# Fitting a minibinder to Paracoccus signal peptidase I

A methionine, with its flexible, nonpolar side chain, sits on a strand at this site on signal peptidase I from Paracoccus. Around it lie small hydrophobic residues and loops bearing several acidic side chains.

Target sequence: MLSRRMAGMLALALMPGLGVPGGGAALAQGLCICPLCALGQEKMYRQGSEAMAPGLRAGTCLRVRLGAKGAVPGAVISYQTDAGTDHLMRVVATAGQRIAVMAGVPVIDGVAARQEPLADVEMPAKDAGSVAGCDGAGPCAIARFRETLPGGASYEVLDAGPGSMTDDMAEVTVPAGHVFVMGDHRDNAMDSRIGPELGGPGMVPLARVVGAMIVAPAPAP

Starting binder, a helical design of 66 residues: MTEEEREEAYEKLFKEIRKELLKDVGKAYGKSADELSREEIKSFLQDPKNEKLLKQKFARFKEIDE

The two are predicted to dock like this:
């Protein structure tokens, strides 16, 4: 377990004055604010890694709706690991679906997801994943795609190219009460493609799901 | 069939399917399997013209459960 002292110091620095009348000070500073978290319906996270790049960069604030109800294909969920930490990953397949991975592409019930090329993303070499071929001090370009699942859910992913052990996975059936998750940064995520025997989560039980990410609607005028 | 035997059969079939698909991709691009780019493989997999072929290959996993 990495140091909780660093997390505690960071939390102190980020504790907003939410109980202060006029709460505008917290909003003005770009703090992570979750008024509804006190009501037990939501939980707030600050993304701690690049595993969900490009959509959720390290340092991004997000909220989840508590419970497993929103753990549907395409949703970002938080789930508790055996170590007691919460991880953020995207649901790609749910109970009863069959999923394989071929050349980094999910194949669900025999239908390949679509991956439409987008402009590359630049990242520091340390965040670029194991197969980027970038070993210098400068930023690395990583291929970005819009991935669309057979059911229509769509989101952006990064794929640093071949050579990852996660490029190919034999078909498995998602068991009842479980979901199959993947990080959006496909070569920098420890996700369901990796079984517990290799240190990954394998299939994620719904009982371990903390919540599903809330996608805020456009504000009303 | 034991769970280990099932997993072994799934791995074996997946390797067969992958080998067959790489040959099919090779035919589409006029290349041997080791000459194929990652993008050529992805393009073949997601091309609607190949959807029926892909479904037929992956349906073979259901036969292991029979």
């Amino acid at each position: 377990m990495l140091s909780r002292r660093m997390a505690g110091m960071l939390a102190l620095a980020l504790m907003p004055g939410l109980g202060v009348p006029g709460g505008g000070a917290a909003l003005a500073q770009g703090l992570c604010i979750c008024p509804l978290c006190a009501l037990g319906q939501e939980k707030m996270y600050r993304q701690g890694s690049e595993a969900m790049a490009p959509g959720l960069r390290a340092g991004t604030c997000l909220r989840v709706r508590l419970g497993a109800k929103g753990a549907v294909p395409g949703a970002v969920i938080s789930y508790q690991t055996d170590a007691g930490t919460d991880h953020l990953m995207r649901v790609v397949a749910t109970a009863g679906q069959r999923i394989a991975v071929m050349a980094g592409v999910p194949v669900i019930d025999g239908v390949a997801a679509r991956q439409e090329p987008l402009a590359d993303v630049e990242m520091p070499a340390k965040d670029a994943g194991s197969v980027a071929g970038c070993d210098g001090a400068g930023p690395c370009a990583i291929a970005r795609f819009r991935e669309t699942l057979p059911g229509g859910a769509s989101y952006e992913v990064l794929d640093a190219g071949p050579g990852s052990m996660t490029d190919d996975m034999a078909e498995v059936t998602v068991p009842a009460g479980h979901v199959f998750v993947m990080g959006d940064h496909r070569d920098n995520a420890m996700d369901s493609r990796i079984g517990p025997e290799l240190g990954g989560p394998g299939m994620v039980p719904l009982a371990r799901v903390v919540g599903a990410m809330i996608v805020a609607p456009a504000p009303a005028p | 069939m034991t769970e280990e035997e099932r997993e072994e059969a799934y791995e074996k079939l997946f390797k067969e399917i992958r080998k067959e698909l790489l040959k099919d991709v090779g035919k589409a691009y006029g290349k041997s399997a080791d000459e194929l780019s990652r993008e050529e493989i992805k393009s073949f997999l997601q091309d609607p013209k190949n959807e029926k072929l892909l479904k037929q290959k992956f349906a073979r996993f259901k036969e292991i459960d029979e």

All structures here are computed rather than measured, and each effect on binding is a judgment drawn from a predicted interface. The methionine is target M102. Every residue named from R98 upward belongs to the target, and every substitution is in the binder.

## Trial 1: F61Y

Problem: Is F61Y worth making in the starting binder?

Solution: Probably not; binding is predicted to fall sharply. Either ring on helix 3 rests against target E171. With the added hydroxyl, binder Y10 and D65 lose their polar links to target R98, while the backbone of F58 gains one. That rearrangement does not clearly explain so large a drop.

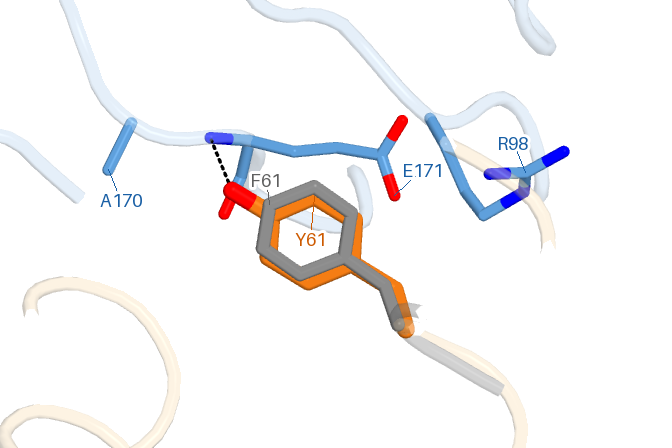
F61Y, with the old side chain in gray, the new one in orange and target R98, A170 and E171 in blue. Only one of the repeated predictions is pictured each time, with dashes for its possible hydrogen bonds; the text counts only contacts that most of the models share.

## Trial 2: R18P

Problem: After R18P, how well does the binder bind?

Solution: Much less well, by prediction. R18 on helix 1 lies against target M102 and forms a salt bridge with D168. With proline, no reliable bound arrangement emerges. Proline removes the charge and a backbone hydrogen-bond donor, so it probably disturbs the helix too.

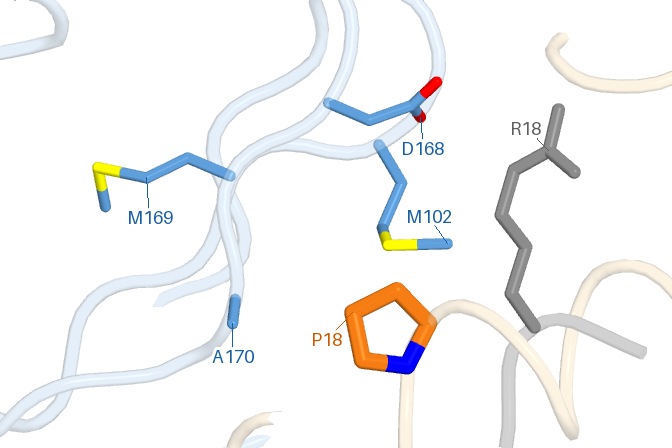
R18P beside target M102, D168, M169 and A170.

## Trial 3: Q46S

Problem: How would Q46S change the interaction with the target?

Solution: It is predicted to strengthen it, and Q46S is carried forward. Like glutamine, serine on helix 2 touches target R114 and hydrogen-bonds to the Q115 backbone. Nearby, binder K42 gains contacts with target A103 and F145, and L45 reaches V105, although Y10 and D65 release R98. The benefit may come from helix 2 seating more closely.

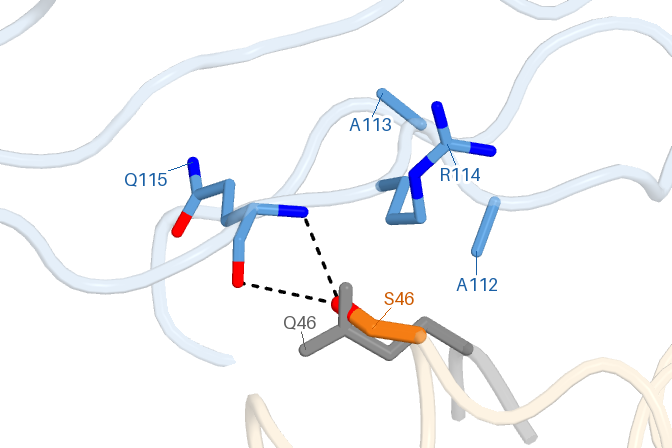
Q46S beside target A112, A113, R114 and Q115.

## Trial 4: R38Y

Problem: How is binding affected by R38Y?

Solution: Negatively, in the prediction. R38 on helix 2 forms salt bridges with target D159 and D167. Tyrosine keeps the contacts with A103, G161 and P162 but offers the acids neutral hydrogen bonds. A rigid, uncharged ring may suit this acidic loop less well.

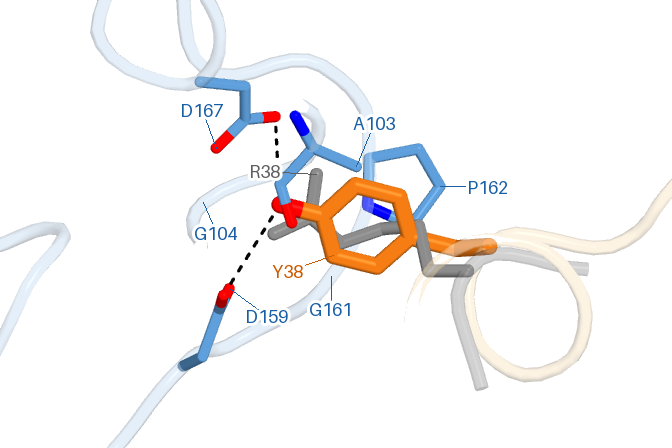
R38Y among target A103, D159, G161, P162 and D167.

## Trial 5: F61L

Problem: Does F61L leave binding better or worse than in the best design so far?

Solution: Far worse, as modelled. Leucine still touches target E171, and binder F14 loses contact with D168. Charges around target R98 actually look better, as binder D65 pairs with it and K62 no longer crowds it. The contacts do not explain the loss.

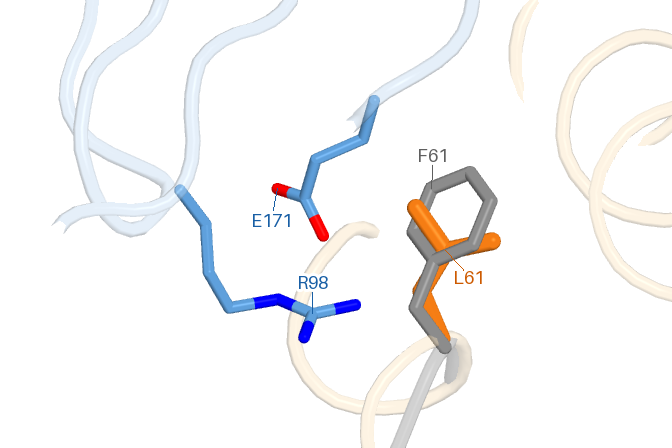
F61L near target R98 and E171.

## Trial 6: F58H

Problem: Is F58H a worthwhile substitution?

Solution: Probably not; a large fall in binding is predicted. F58 on helix 3 covers target A100, M102, V107 and G110, whereas the histidine variant cannot be placed with confidence. A smaller, polar ring is likely a poor match for this hydrophobic patch.

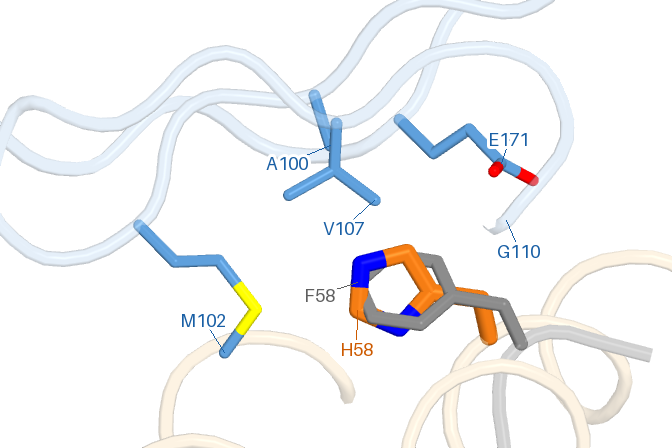
F58H beside target A100, M102, V107 and G110.

## Trial 7: R38L+E39R

Problem: After R38L+E39R, how well does the binder bind?

Solution: About as well as before, by prediction, so the pair is not kept. Leucine touches target A103 and G161 but gives up the salt bridges to D159 and D167. Next door, R39 forms a new one with target D120. Gain may offset loss, though neither substitution is tested alone.

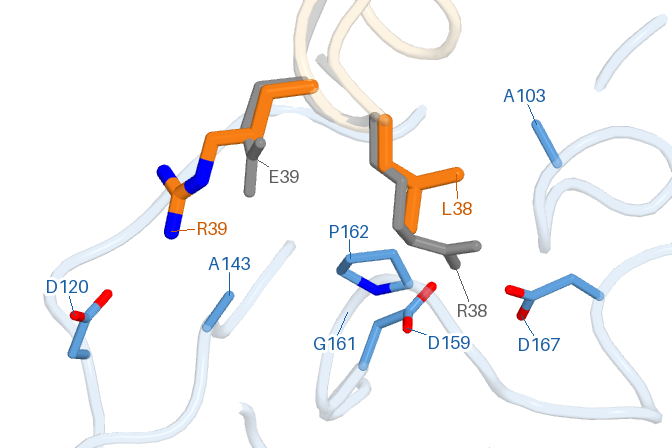
R38L+E39R among target A103, D120, D159, G161 and D167.

## Trial 8: F14A

Problem: How would F14A change the interaction?

Solution: It is expected to weaken it greatly. F14 on helix 1 spans target M102, D168, M169 and A170. With alanine, the binder's placement becomes uncertain, plausibly because a methyl group covers too little of that surface.

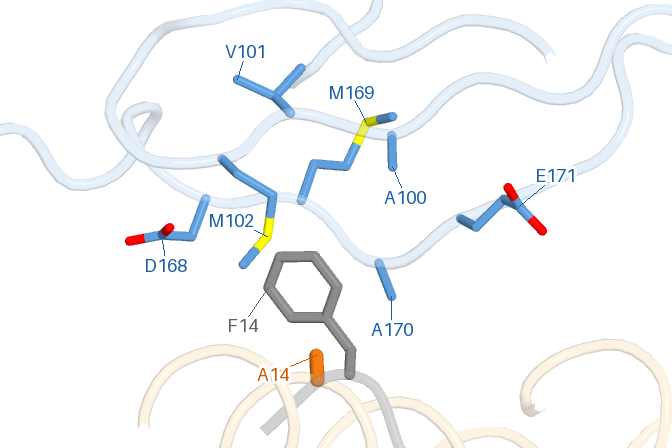
F14A beside target M102, D168, M169 and A170.

## Trial 9: E39Y

Problem: How is binding affected by E39Y?

Solution: Positively, as computed, and E39Y joins Q46S in the best design so far. Glutamate on helix 2 only grazes target A143 and F145, while tyrosine settles against F145. Contact between aromatic rings seems to outweigh two losses: the hydrogen bond from binder S46 to Q115, and the contact of F58 with M102.

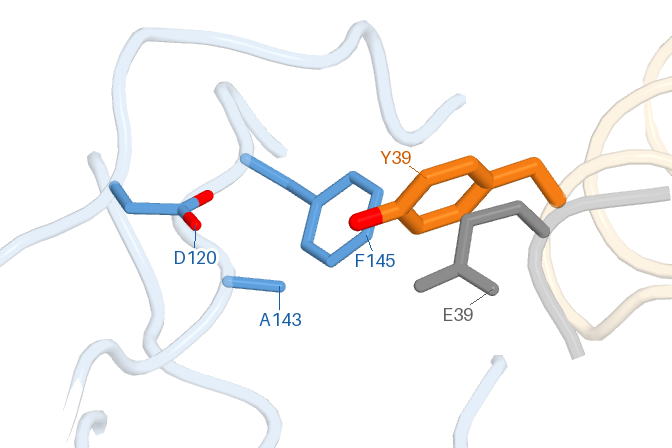
E39Y near target D120, A143 and F145.

## Trial 10: F14S

Problem: Is binding better or worse with F14S than in the best design so far?

Solution: It is predicted to be far worse. Of phenylalanine's target partners, serine keeps only A170, and binder Y10 also slips off E171. A short, polar side chain apparently cannot replace the nonpolar contact with M102 and M169.

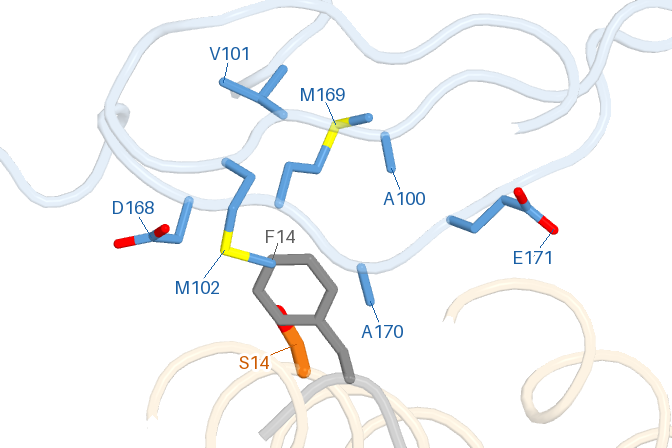
F14S beside target M102, M169, A170 and E171.

## Trial 11: F14E

Problem: Would F14E be worth adopting?

Solution: Probably not; binding is predicted to fall. Glutamate touches target A170, loses both methionines and brings a negative charge close to D168. The drop is milder than with alanine or serine, perhaps because binder F58 gains contacts with M102 and E171, and F61 with A170.

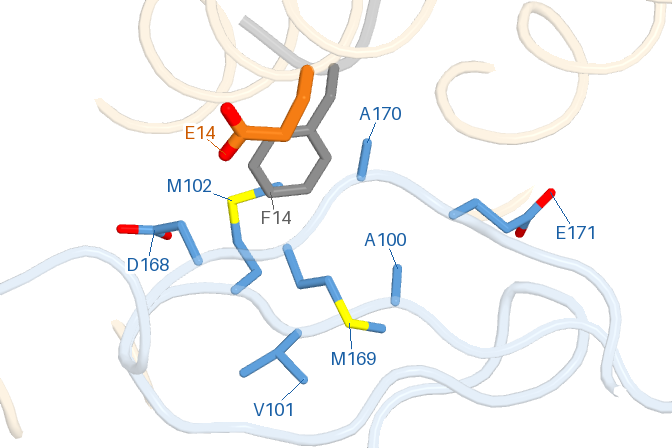
F14E beside target M102, D168, M169 and A170.

## Trial 12: S46D

Problem: After S46D, how well does the binder hold the target?

Solution: Much less well, according to the prediction. Aspartate touches target R114 as serine does, without forming a salt bridge. Farther along helix 2, binder R38 loses its salt bridges to D159 and D167 and its contact with P162, so the damage may be indirect.

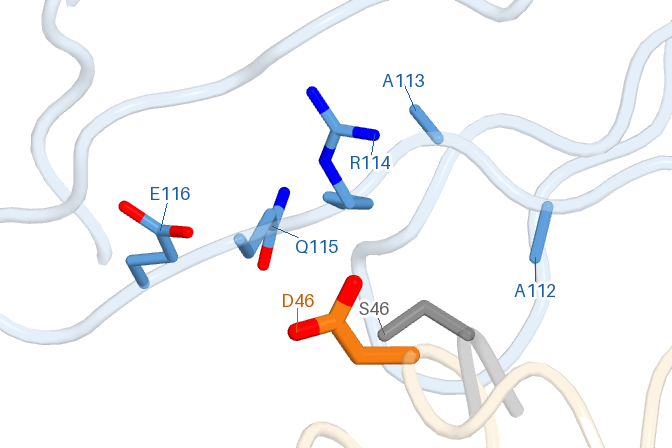
S46D near target R114, Q115 and E116.

## Trial 13: K42N

Problem: What would K42N do to the interaction?

Solution: It would weaken it severely, as modelled. K42 on helix 2 hydrogen-bonds to target Q115 and the A103 backbone, lies along V105 and F145, and pairs with D159. Asparagine retains only V105 and Q115. Lysine's reach and positive charge probably both matter.

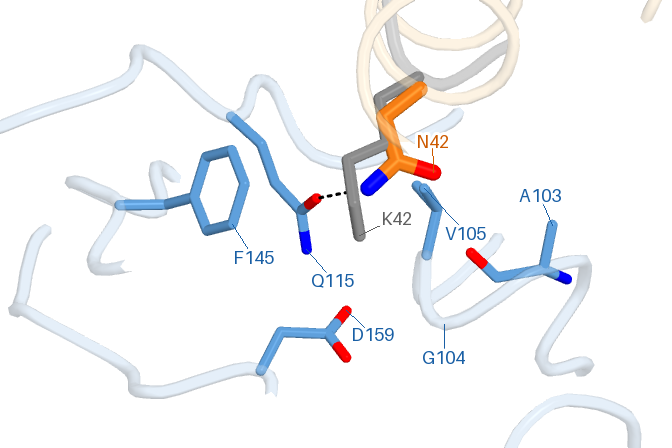
K42N among target A103, V105, Q115, F145 and D159.

## Trial 14: K42M+F58W

Problem: How is binding affected by K42M+F58W?

Solution: Very negatively, by prediction. No dependable bound structure emerges. Methionine lacks the charged tip that links binder K42 to target D159, and tryptophan may be too bulky where F58 meets A100, V107 and G110. Either or both could be responsible.

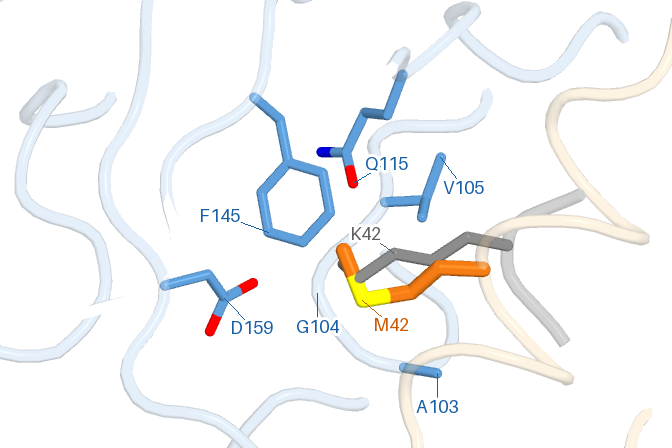
K42M among target A103, V105, Q115, F145 and D159.

## Trial 15: S46F

Problem: Does S46F bind better or worse than the best design so far?

Solution: Neither; predicted binding is about equal, and serine stays. Phenylalanine keeps the contact with target R114 and adds A113 and Q115. There seems to be room for a ring here, but touching more of the target brings no evident benefit.

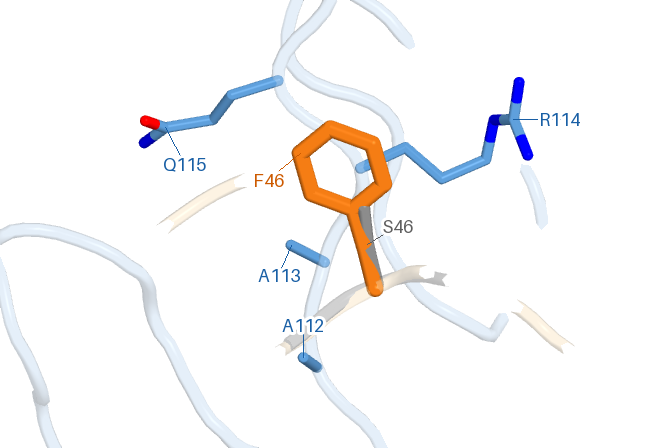
S46F beside target A113, R114 and Q115.

## Trial 16: Y10K+F14I

Problem: Is Y10K+F14I worth making?

Solution: Probably, yes. A gain in binding is predicted, and both are carried forward. K10 gives up tyrosine's hydrogen bond to target R98 and only brushes A170 and E171. I14 keeps M102, M169 and A170, while binder I17 and F58 now also reach M102. Binder R38 trades its D167 salt bridge for a hydrogen bond to the D159 backbone, and I41 and L54 loosen their contacts. Closer packing around M102 may explain the gain, but neither substitution can be credited alone.

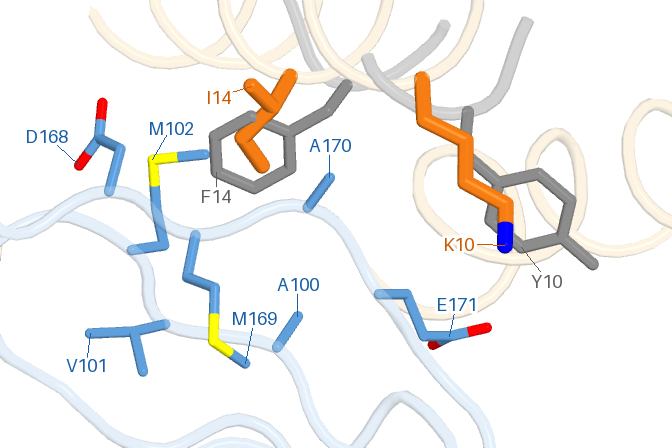
Y10K+F14I beside target M102, M169, A170 and E171.

## Trial 17: I41V

Problem: After I41V, how well does the binder bind?

Solution: It is expected to bind about as well as before, so isoleucine stays. Both side chains on helix 2 only skim target A103, which may be why removing one carbon matters little.

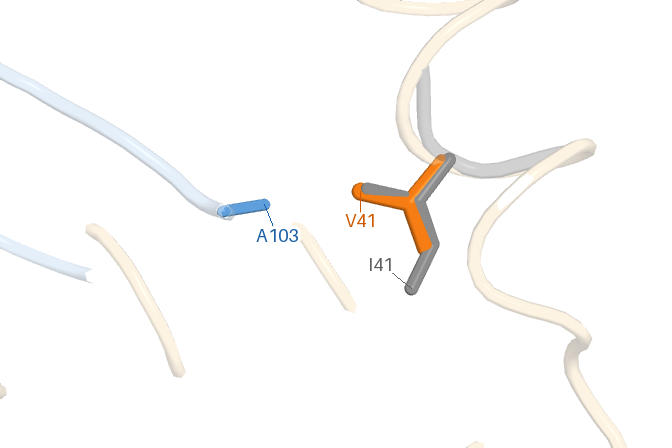
I41V near target A103.

## Trial 18: L22K+L45P

Problem: How would L22K+L45P change the interaction?

Solution: It is predicted to weaken it greatly. L22 on helix 1 hardly reaches target M165, and lysine finds no stable partner. On helix 2, P45 keeps M102 but loses V105. Binder I14 and R18 also come off M102, and Y39 off F145. Distortion of the helix by proline is a plausible cause, though the substitutions are not separated.

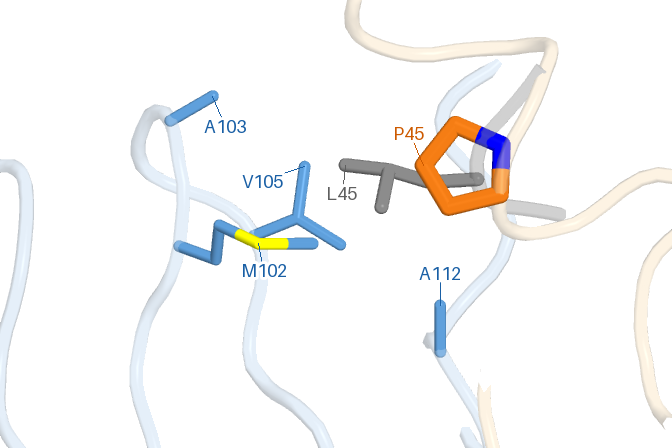
L45P beside target M102, A103, V105 and A112.

## The resulting design

The best design overall comes from trial 16 and carries Y10K+F14I+E39Y+Q46S. It is predicted to bind far better than the start, with a confidently modelled interface.

Final sequence: MTEEEREEAKEKLIKEIRKELLKDVGKAYGKSADELSRYEIKSFLSDPKNEKLLKQKFARFKEIDE

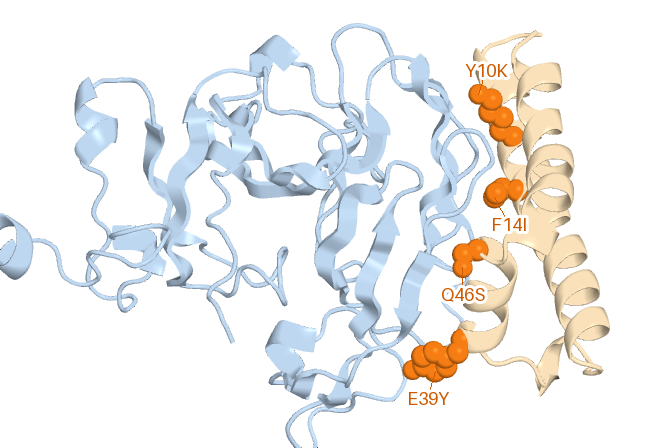
The whole final complex, with the target in pale blue, the binder in pale orange and the side chains that differ from the start as orange spheres.

## What does this target want from a binder?

The predictions favor a nonpolar cluster around target M102, supplied by binder I14, I17, L21, L45 and F58. Position 14 does best with a sizeable hydrophobic side chain, either phenylalanine or, alongside K10, isoleucine. Phenylalanine is the preferred residue among those tried at 58 and 61, and tyrosine at 39 suits target F145.

They also favor long, positive side chains facing the target's acids: R18 toward D168, and R38 and K42 toward D159. Replacing R38 is tolerated only in the pair that puts arginine at 39. Position 46 accepts serine or phenylalanine, and 41 accepts isoleucine or valine.

The predictions argue against small or acidic residues at 14, histidine at 58, tyrosine or leucine at 61, aspartate at 46, losing the lysine at 42, and proline within the contacting helices.